The target is a DUF982 domain-containing protein from an unclassified Mesorhizobium.

Target sequence: MAGDLDTKRWKSYVRVELGGRDNRINIPSTRAAAECLLRSWPTEWGPRHKQAREACIAVLKGEQPPEFARQAFVEAAREAGILVVGVFPG

Starting nanobody sequence: EVQLVESGGGVVQPGRSLRLSCAASGFTFSIYVMHWVRQAPGKGLEWIGNIFFETGIRYNPSLKSLVTISRDDSTNTLYLQMNSLRAEDTAIYYCARQDLADPEKIYWGKGTLVTVSS

Here is the predicted structure of the unmutated complex.
Amino acid sequence: MAGDLDTKRWKSYVRVELGGRDNRINIPSTRAAAECLLRSWPTEWGPRHKQAREACIAVLKGEQPPEFARQAFVEAAREAGILVVGVFPG
Amino acid sequence: EVQLVESGGGVVQPGRSLRLSCAASGFTFSIYVMHWVRQAPGKGLEWIGNIFFETGIRYNPSLKSLVTISRDDSTNTLYLQMNSLRAEDTAIYYCARQDLADPEKIYWGKGTLVTVSS
């Protein structure tokens, strides 16, 4: 089983700005992060983007805890200049 | 061993519907992006659409009204529903698996032939 992806929600979501300045979304989970990385990324893919994709896979396979992907996703968002600062409840 | 096996092809009359299946094995199906692609005789590959998780479905805009992609993670099966088939839909239909970590790595199925003919 790919696992219960809802049980892999992050303690707090990560907010990112996609596209225009009014397109902000909350990323609450490793699944949502993987979708964002592959389908909605607004910039060229840097090395932190690759690390985030790998981290998401490790979490989805049950090899790492959800925080592992969250941290990698934050670093990818920071690299891309789309991270909205602050901690948001998940 | 990774395998993708399409089925459900055959000869079908214009105007009819057809559902293709892609049986997957040898990998964790639910975490991969799955694609449908077709190749008509003498033509290049035409992307039909893909599905990532249950809700992340995208379609080729020119085919969007004619097809529906779905997946069943409990049976490791990808589906393509095609409606109102026309002669130009005659093609070999492939499913393909795209790796999340390395999106350039594509595993292709064997293909299933659909012939739309009266």

All structures and binding effects described here, however plausible, are computed rather than measured.

## Glu54Trp

Q: What happens when the binder's CDR2 takes on a large aromatic ring through Glu54Trp?

A: The mutation is predicted to destabilize the complex. Glu54 only grazes the target's Arg31, but tryptophan may forfeit a favorable opposite charge or be too bulky. The variant cannot be placed reliably, so its contacts are unknown. The starting design remains the template, the best design so far and the basis of the next variant.

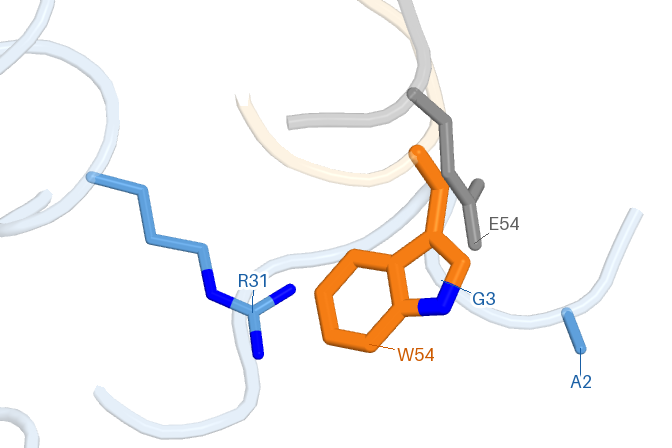
Glu54Trp near target Ala2, Gly3 and Arg31, with the old side chain gray, the new one orange and target residues blue. Throughout, dashed lines are the polar contacts of just the one model drawn; the text follows the consensus of the predictions, so the two can differ.

## Phe53Leu

Q: Can a smaller hydrophobic side chain stand in for the neighboring CDR2 ring, as in Phe53Leu?

A: A less stable complex is predicted. Phe53 rests against the target's Leu5, Arg31, Glu35 and Leu60. No dependable model of the variant emerges, but branched leucine probably covers this patch less fully than a broad, flat ring.

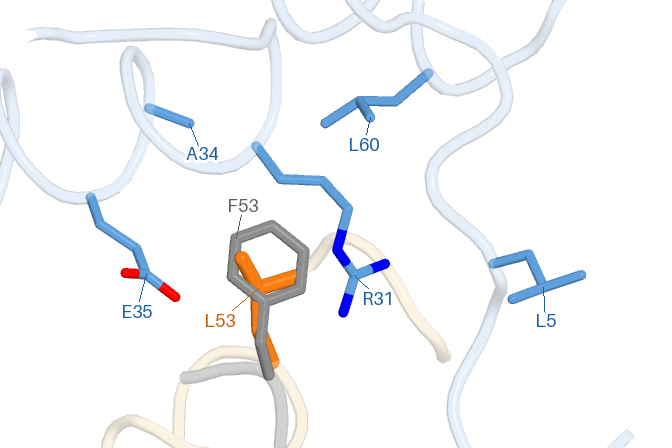
Phe53Leu with target Leu5, Arg31, Ala34, Glu35 and Leu60.

## Phe53Arg

Q: What does a positive charge do at the same position, with Phe53Arg?

A: It is predicted to destabilize the complex greatly. Arginine could in principle pair with the target's Glu35, but it would also bring charge beside the target's Arg31 and leucines. That mismatch is an inference, since the variant's position is uncertain.

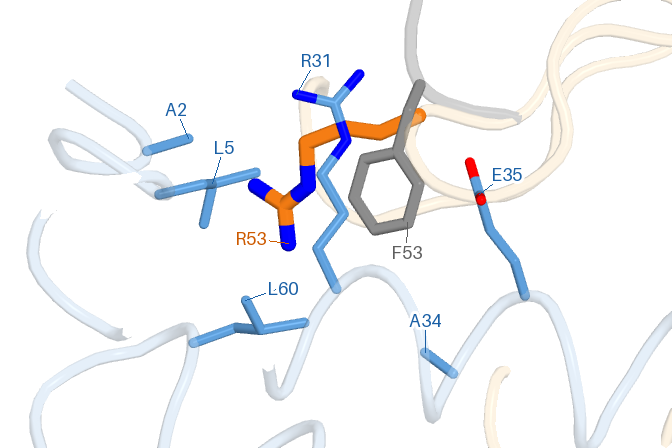
Phe53Arg laid onto the template's pose, near target Leu5, Arg31, Glu35 and Leu60.

## Leu100Ala

Q: How does the complex respond when Leu100Ala shortens a CDR3 side chain?

A: The prediction is a large destabilization. Leu100 lies against the target's Ala34, Leu38 and Ile57, while its backbone hydrogen-bonds to target Arg53. The new contacts are unresolved, but a methyl group would likely leave much of this hydrophobic surface uncovered.

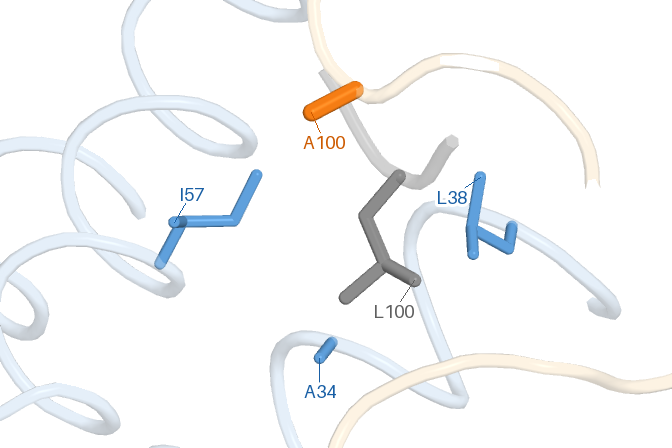
Leu100Ala laid onto the template's pose, with target Ala34, Leu38 and Ile57.

## Gly56Met

Q: What if Gly56Met adds a long side chain where CDR2 has none?

A: This is predicted to destabilize the complex. Gly56 forms a backbone hydrogen bond to the target's Arg39. Methionine may be too large to fit without disturbing that bond, though there is no trustworthy structure to show it.

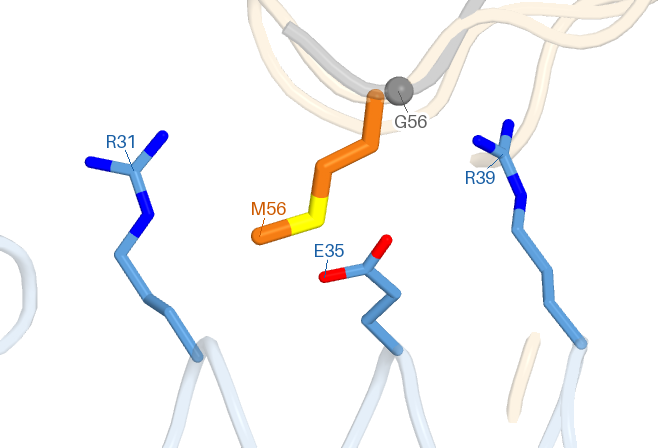
Gly56Met with target Arg31, Glu35 and Arg39.

## Phe53Met

Q: Does a flexible hydrophobic chain suit binder position 53, as in Phe53Met?

A: The modelled complex is destabilized, with no clear binding arrangement. Methionine can bend toward the target's Leu5 and Leu60, but it presumably lacks the rigid face that phenylalanine lays across them and target Arg31 and Glu35.

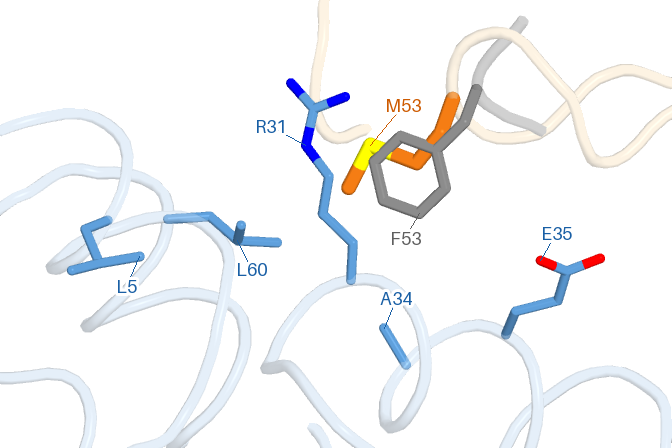
Phe53Met with target Leu5, Arg31, Ala34, Glu35 and Leu60.

## Asp99Arg

Q: What follows from reversing a CDR3 charge with Asp99Arg?

A: Strong destabilization is predicted. Asp99 merely brushes the target's Ile57, and the variant has no reliable placement, so the contacts do not explain the result. One possibility is that aspartate helps shape the loop that presents Leu100.

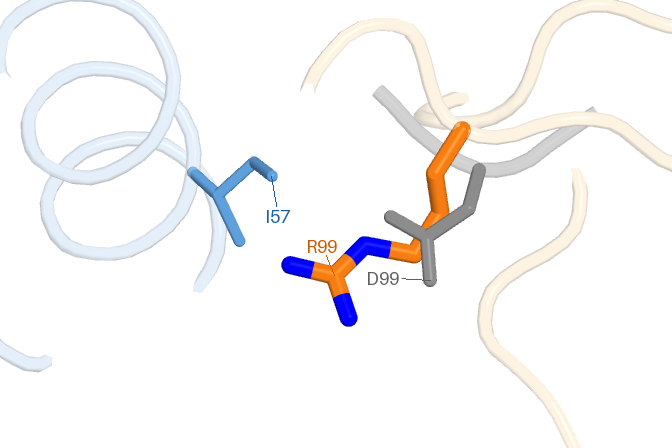
Asp99Arg laid onto the template's pose, beside target Ile57.

## Ile51Leu

Q: Does moving a side-chain branch matter, as Ile51Leu does in CDR2?

A: The swap is predicted to destabilize the complex. Ile51 has only marginal contact with the target's Arg39, and leucine's contacts cannot be assigned. The effect may be indirect, with beta-branched isoleucine supporting the strand that leads to Phe52 and Phe53.

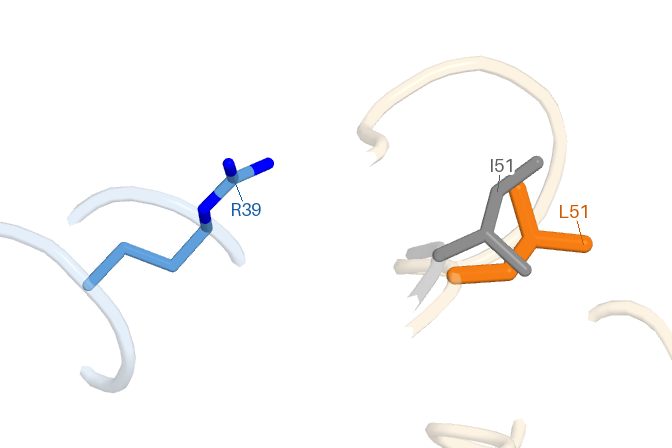
Ile51Leu beside target Arg39.

## Asn50Gln

Q: What does lengthening a CDR2 amide by one carbon do, in Asn50Gln?

A: The complex is expected to lose stability. Asn50 hydrogen-bonds to the target's Arg39. Glutamine offers the same chemistry but may hold it at an unsuitable distance, although the variant's geometry is too uncertain to tell.

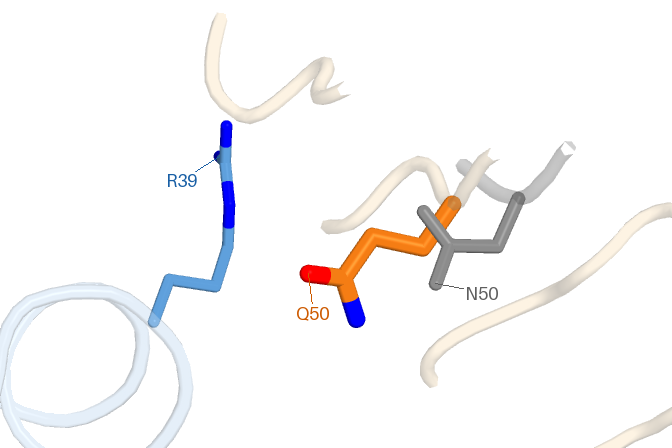
Asn50Gln beside target Arg39.

## Phe52Gln

Q: Can a polar amide replace the other CDR2 phenylalanine, through Phe52Gln?

A: The mutation is predicted to destabilize the complex severely. Phe52 sits on a target helix, against Ala34, Glu35, Leu38 and Arg39. Glutamine yields no convincing model and is probably a poor partner for the nonpolar part of this surface.

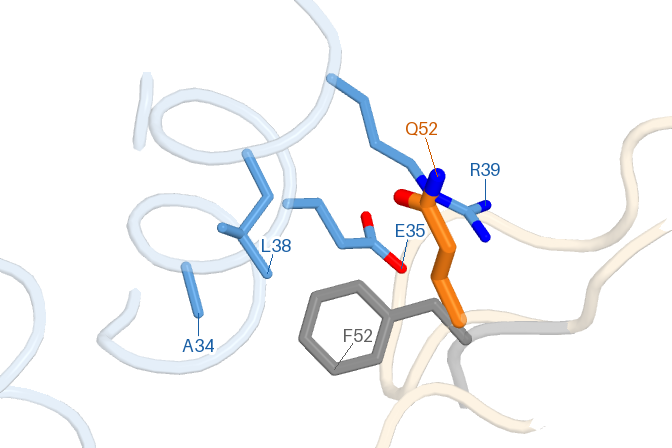
Phe52Gln laid onto the template's pose, with target Ala34, Glu35, Leu38 and Arg39.

## Pro103Thr

Q: What happens when Pro103Thr removes a proline from CDR3?

A: It is predicted to stabilize the complex, and this variant becomes the template. Pro103 touches the target's Leu38 and loop residue Trp45, whereas Thr103 keeps only Trp45. These contacts do not account for the gain. Releasing proline's backbone constraint may let CDR3 settle more comfortably.

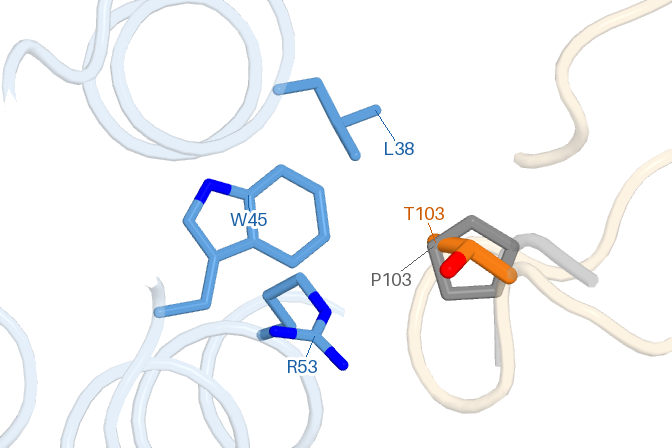
Pro103Thr with target Leu38, Trp45 and Arg53.

## Ala101Arg

Q: How does the new template take a long, charged CDR3 side chain, Ala101Arg?

A: Destabilization is predicted. Ala101 touches the target's Glu54 and makes a backbone hydrogen bond to target Arg53. Arginine keeps both and also reaches target Ile57, but its charge comes close to target Lys61. Repulsion may outweigh the added contact, and the template keeps alanine.

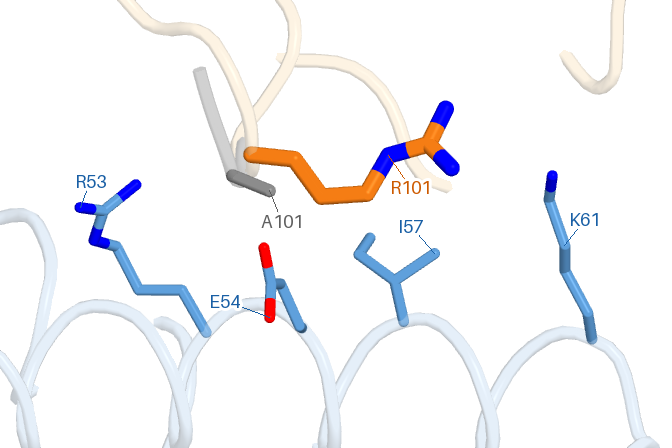
Ala101Arg with target Arg53, Glu54, Ile57 and Lys61.

## Asn50Gln with Thr103

Q: Does Asn50Gln behave differently now that the binder carries Thr103?

A: It is again predicted to destabilize the complex. This time the model shows the change: asparagine's hydrogen bond to the target's Arg39 gives way to a glancing contact. This supports the idea that the amide's reach matters.

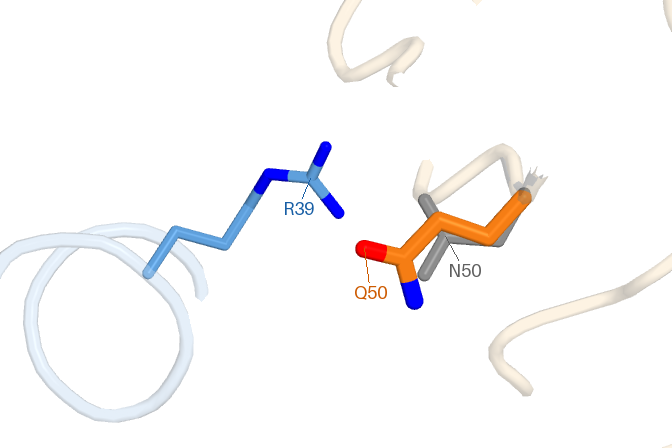
Asn50Gln in the Thr103 template, beside target Arg39.

## Phe53Leu with Thr103

Q: And how does Phe53Leu fare in this template?

A: The predicted destabilization is now large. Here Phe53 meets the target's Arg31, Glu35 and Leu60. The leucine variant again lacks a credible placement, suggesting that hydrophobicity cannot substitute for the ring's size and shape.

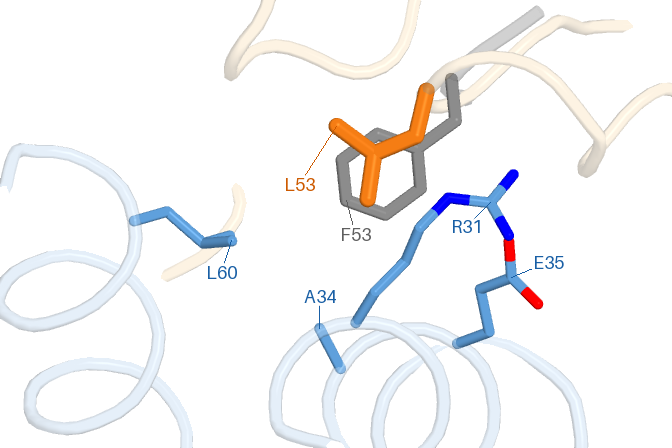
Phe53Leu with target Arg31, Ala34, Glu35 and Leu60.

## Phe53Asp

Q: What about a negative charge there, with Phe53Asp?

A: The complex is predicted to be far less stable. Its arrangement is undetermined, but any attraction to the target's Arg31 would likely be offset by repulsion from target Glu35 and lost cover over target Leu60.

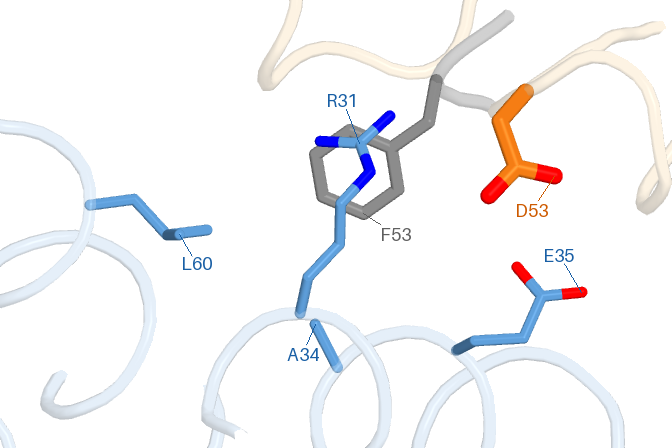
Phe53Asp with target Arg31, Ala34, Glu35 and Leu60.

## Ile51Leu with Thr103

Q: What does Ile51Leu do alongside the binder's Thr103?

A: It is predicted to destabilize the complex sharply. Ile51 still only skims the target's Arg39, and the variant cannot be positioned with confidence. Direct contacts offer no explanation, which again hints at a role in shaping CDR2.

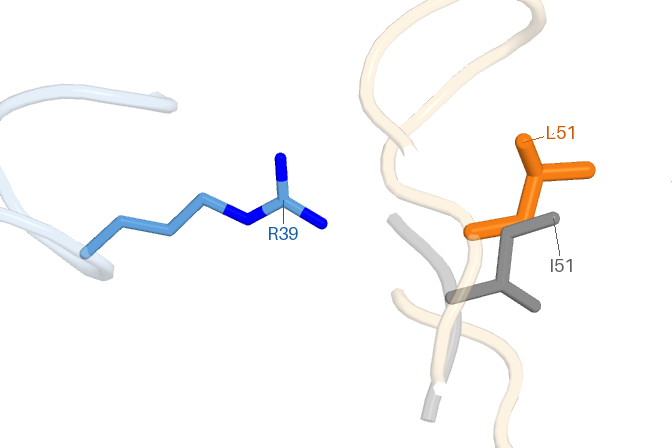
Ile51Leu in the Thr103 template, beside target Arg39.

## Leu100Phe

Q: What if Leu100Phe puts an aromatic ring into CDR3?

A: A more stable complex is predicted, and Phe100 joins Thr103 in the template. The ring retains leucine's contacts with the target's Leu38, Arg53 and Ile57 and adds target Ala34 and Leu37, while the backbone hydrogen bond to Arg53 persists. Together with the alanine result, this suggests a hydrophobic site that rewards fuller filling.

Contacts also appear elsewhere: binder Ile31 with target Ile57, binder Phe53 with target Ala34, and binder Ala101 with target Arg53.

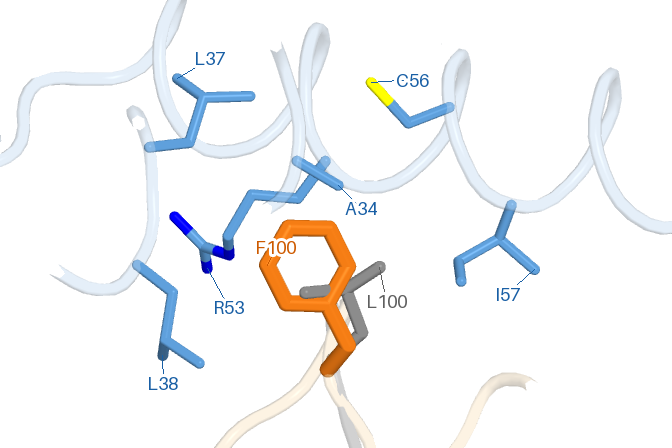
Leu100Phe with target Ala34, Leu37, Leu38, Arg53, Cys56 and Ile57.

## Gly56Ser

Q: How does a small polar side chain fare in CDR2, with Gly56Ser?

A: The mutation is predicted to stabilize the complex and is kept. Serine preserves glycine's backbone hydrogen bond to the target's Arg39, adds a side-chain hydrogen bond to it, and leans against target Glu35. A short hydroxyl-bearing side chain seems to suit a polar spot where long, nonpolar methionine does not.

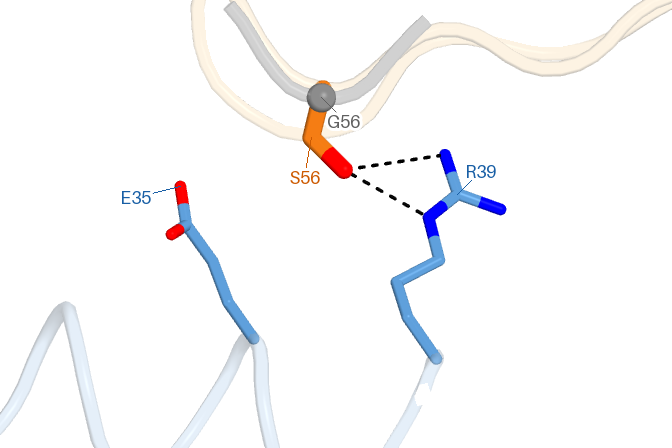
Gly56Ser with target Glu35 and Arg39.

## What the target wants from a binder

The best design is Gly56Ser + Leu100Phe + Pro103Thr, predicted to form a far more stable complex than the starting nanobody, with a confidently modelled interface.

Its sequence: EVQLVESGGGVVQPGRSLRLSCAASGFTFSIYVMHWVRQAPGKGLEWIGNIFFETSIRYNPSLKSLVTISRDDSTNTLYLQMNSLRAEDTAIYYCARQDFADTEKIYWGKGTLVTVSS

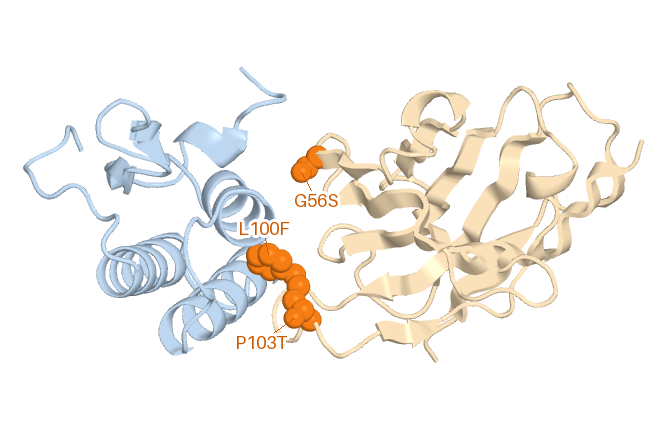
The whole final complex, with the target pale blue, the binder pale orange and the side chains that differ from the start as orange spheres.

The predictions favor an aromatic core at binder positions 52, 53 and 100, covering the target's helical surface around Ala34, Leu37, Leu38, Ile57 and Leu60. Phenylalanine ranks above every alternative tried at each. In CDR1, Ile31 extends the cover to target Ile57, Leu60 and Lys61, though no variant tests it.

Around that core, they favor short polar side chains, Asn50 and Ser56, hydrogen-bonded to the target's Arg39, while the backbone of Phe100 and Ala101 engages target Arg53. They also prefer threonine to proline at binder position 103, and favor keeping Ile51, Glu54 and Asp99 in the binder despite their scant contact with the target.

The predictions argue against shrinking the core side chains or making them polar or charged, against longer side chains at binder positions 50 and 56, and against arginine at 99 or at 101, where it approaches the target's Lys61.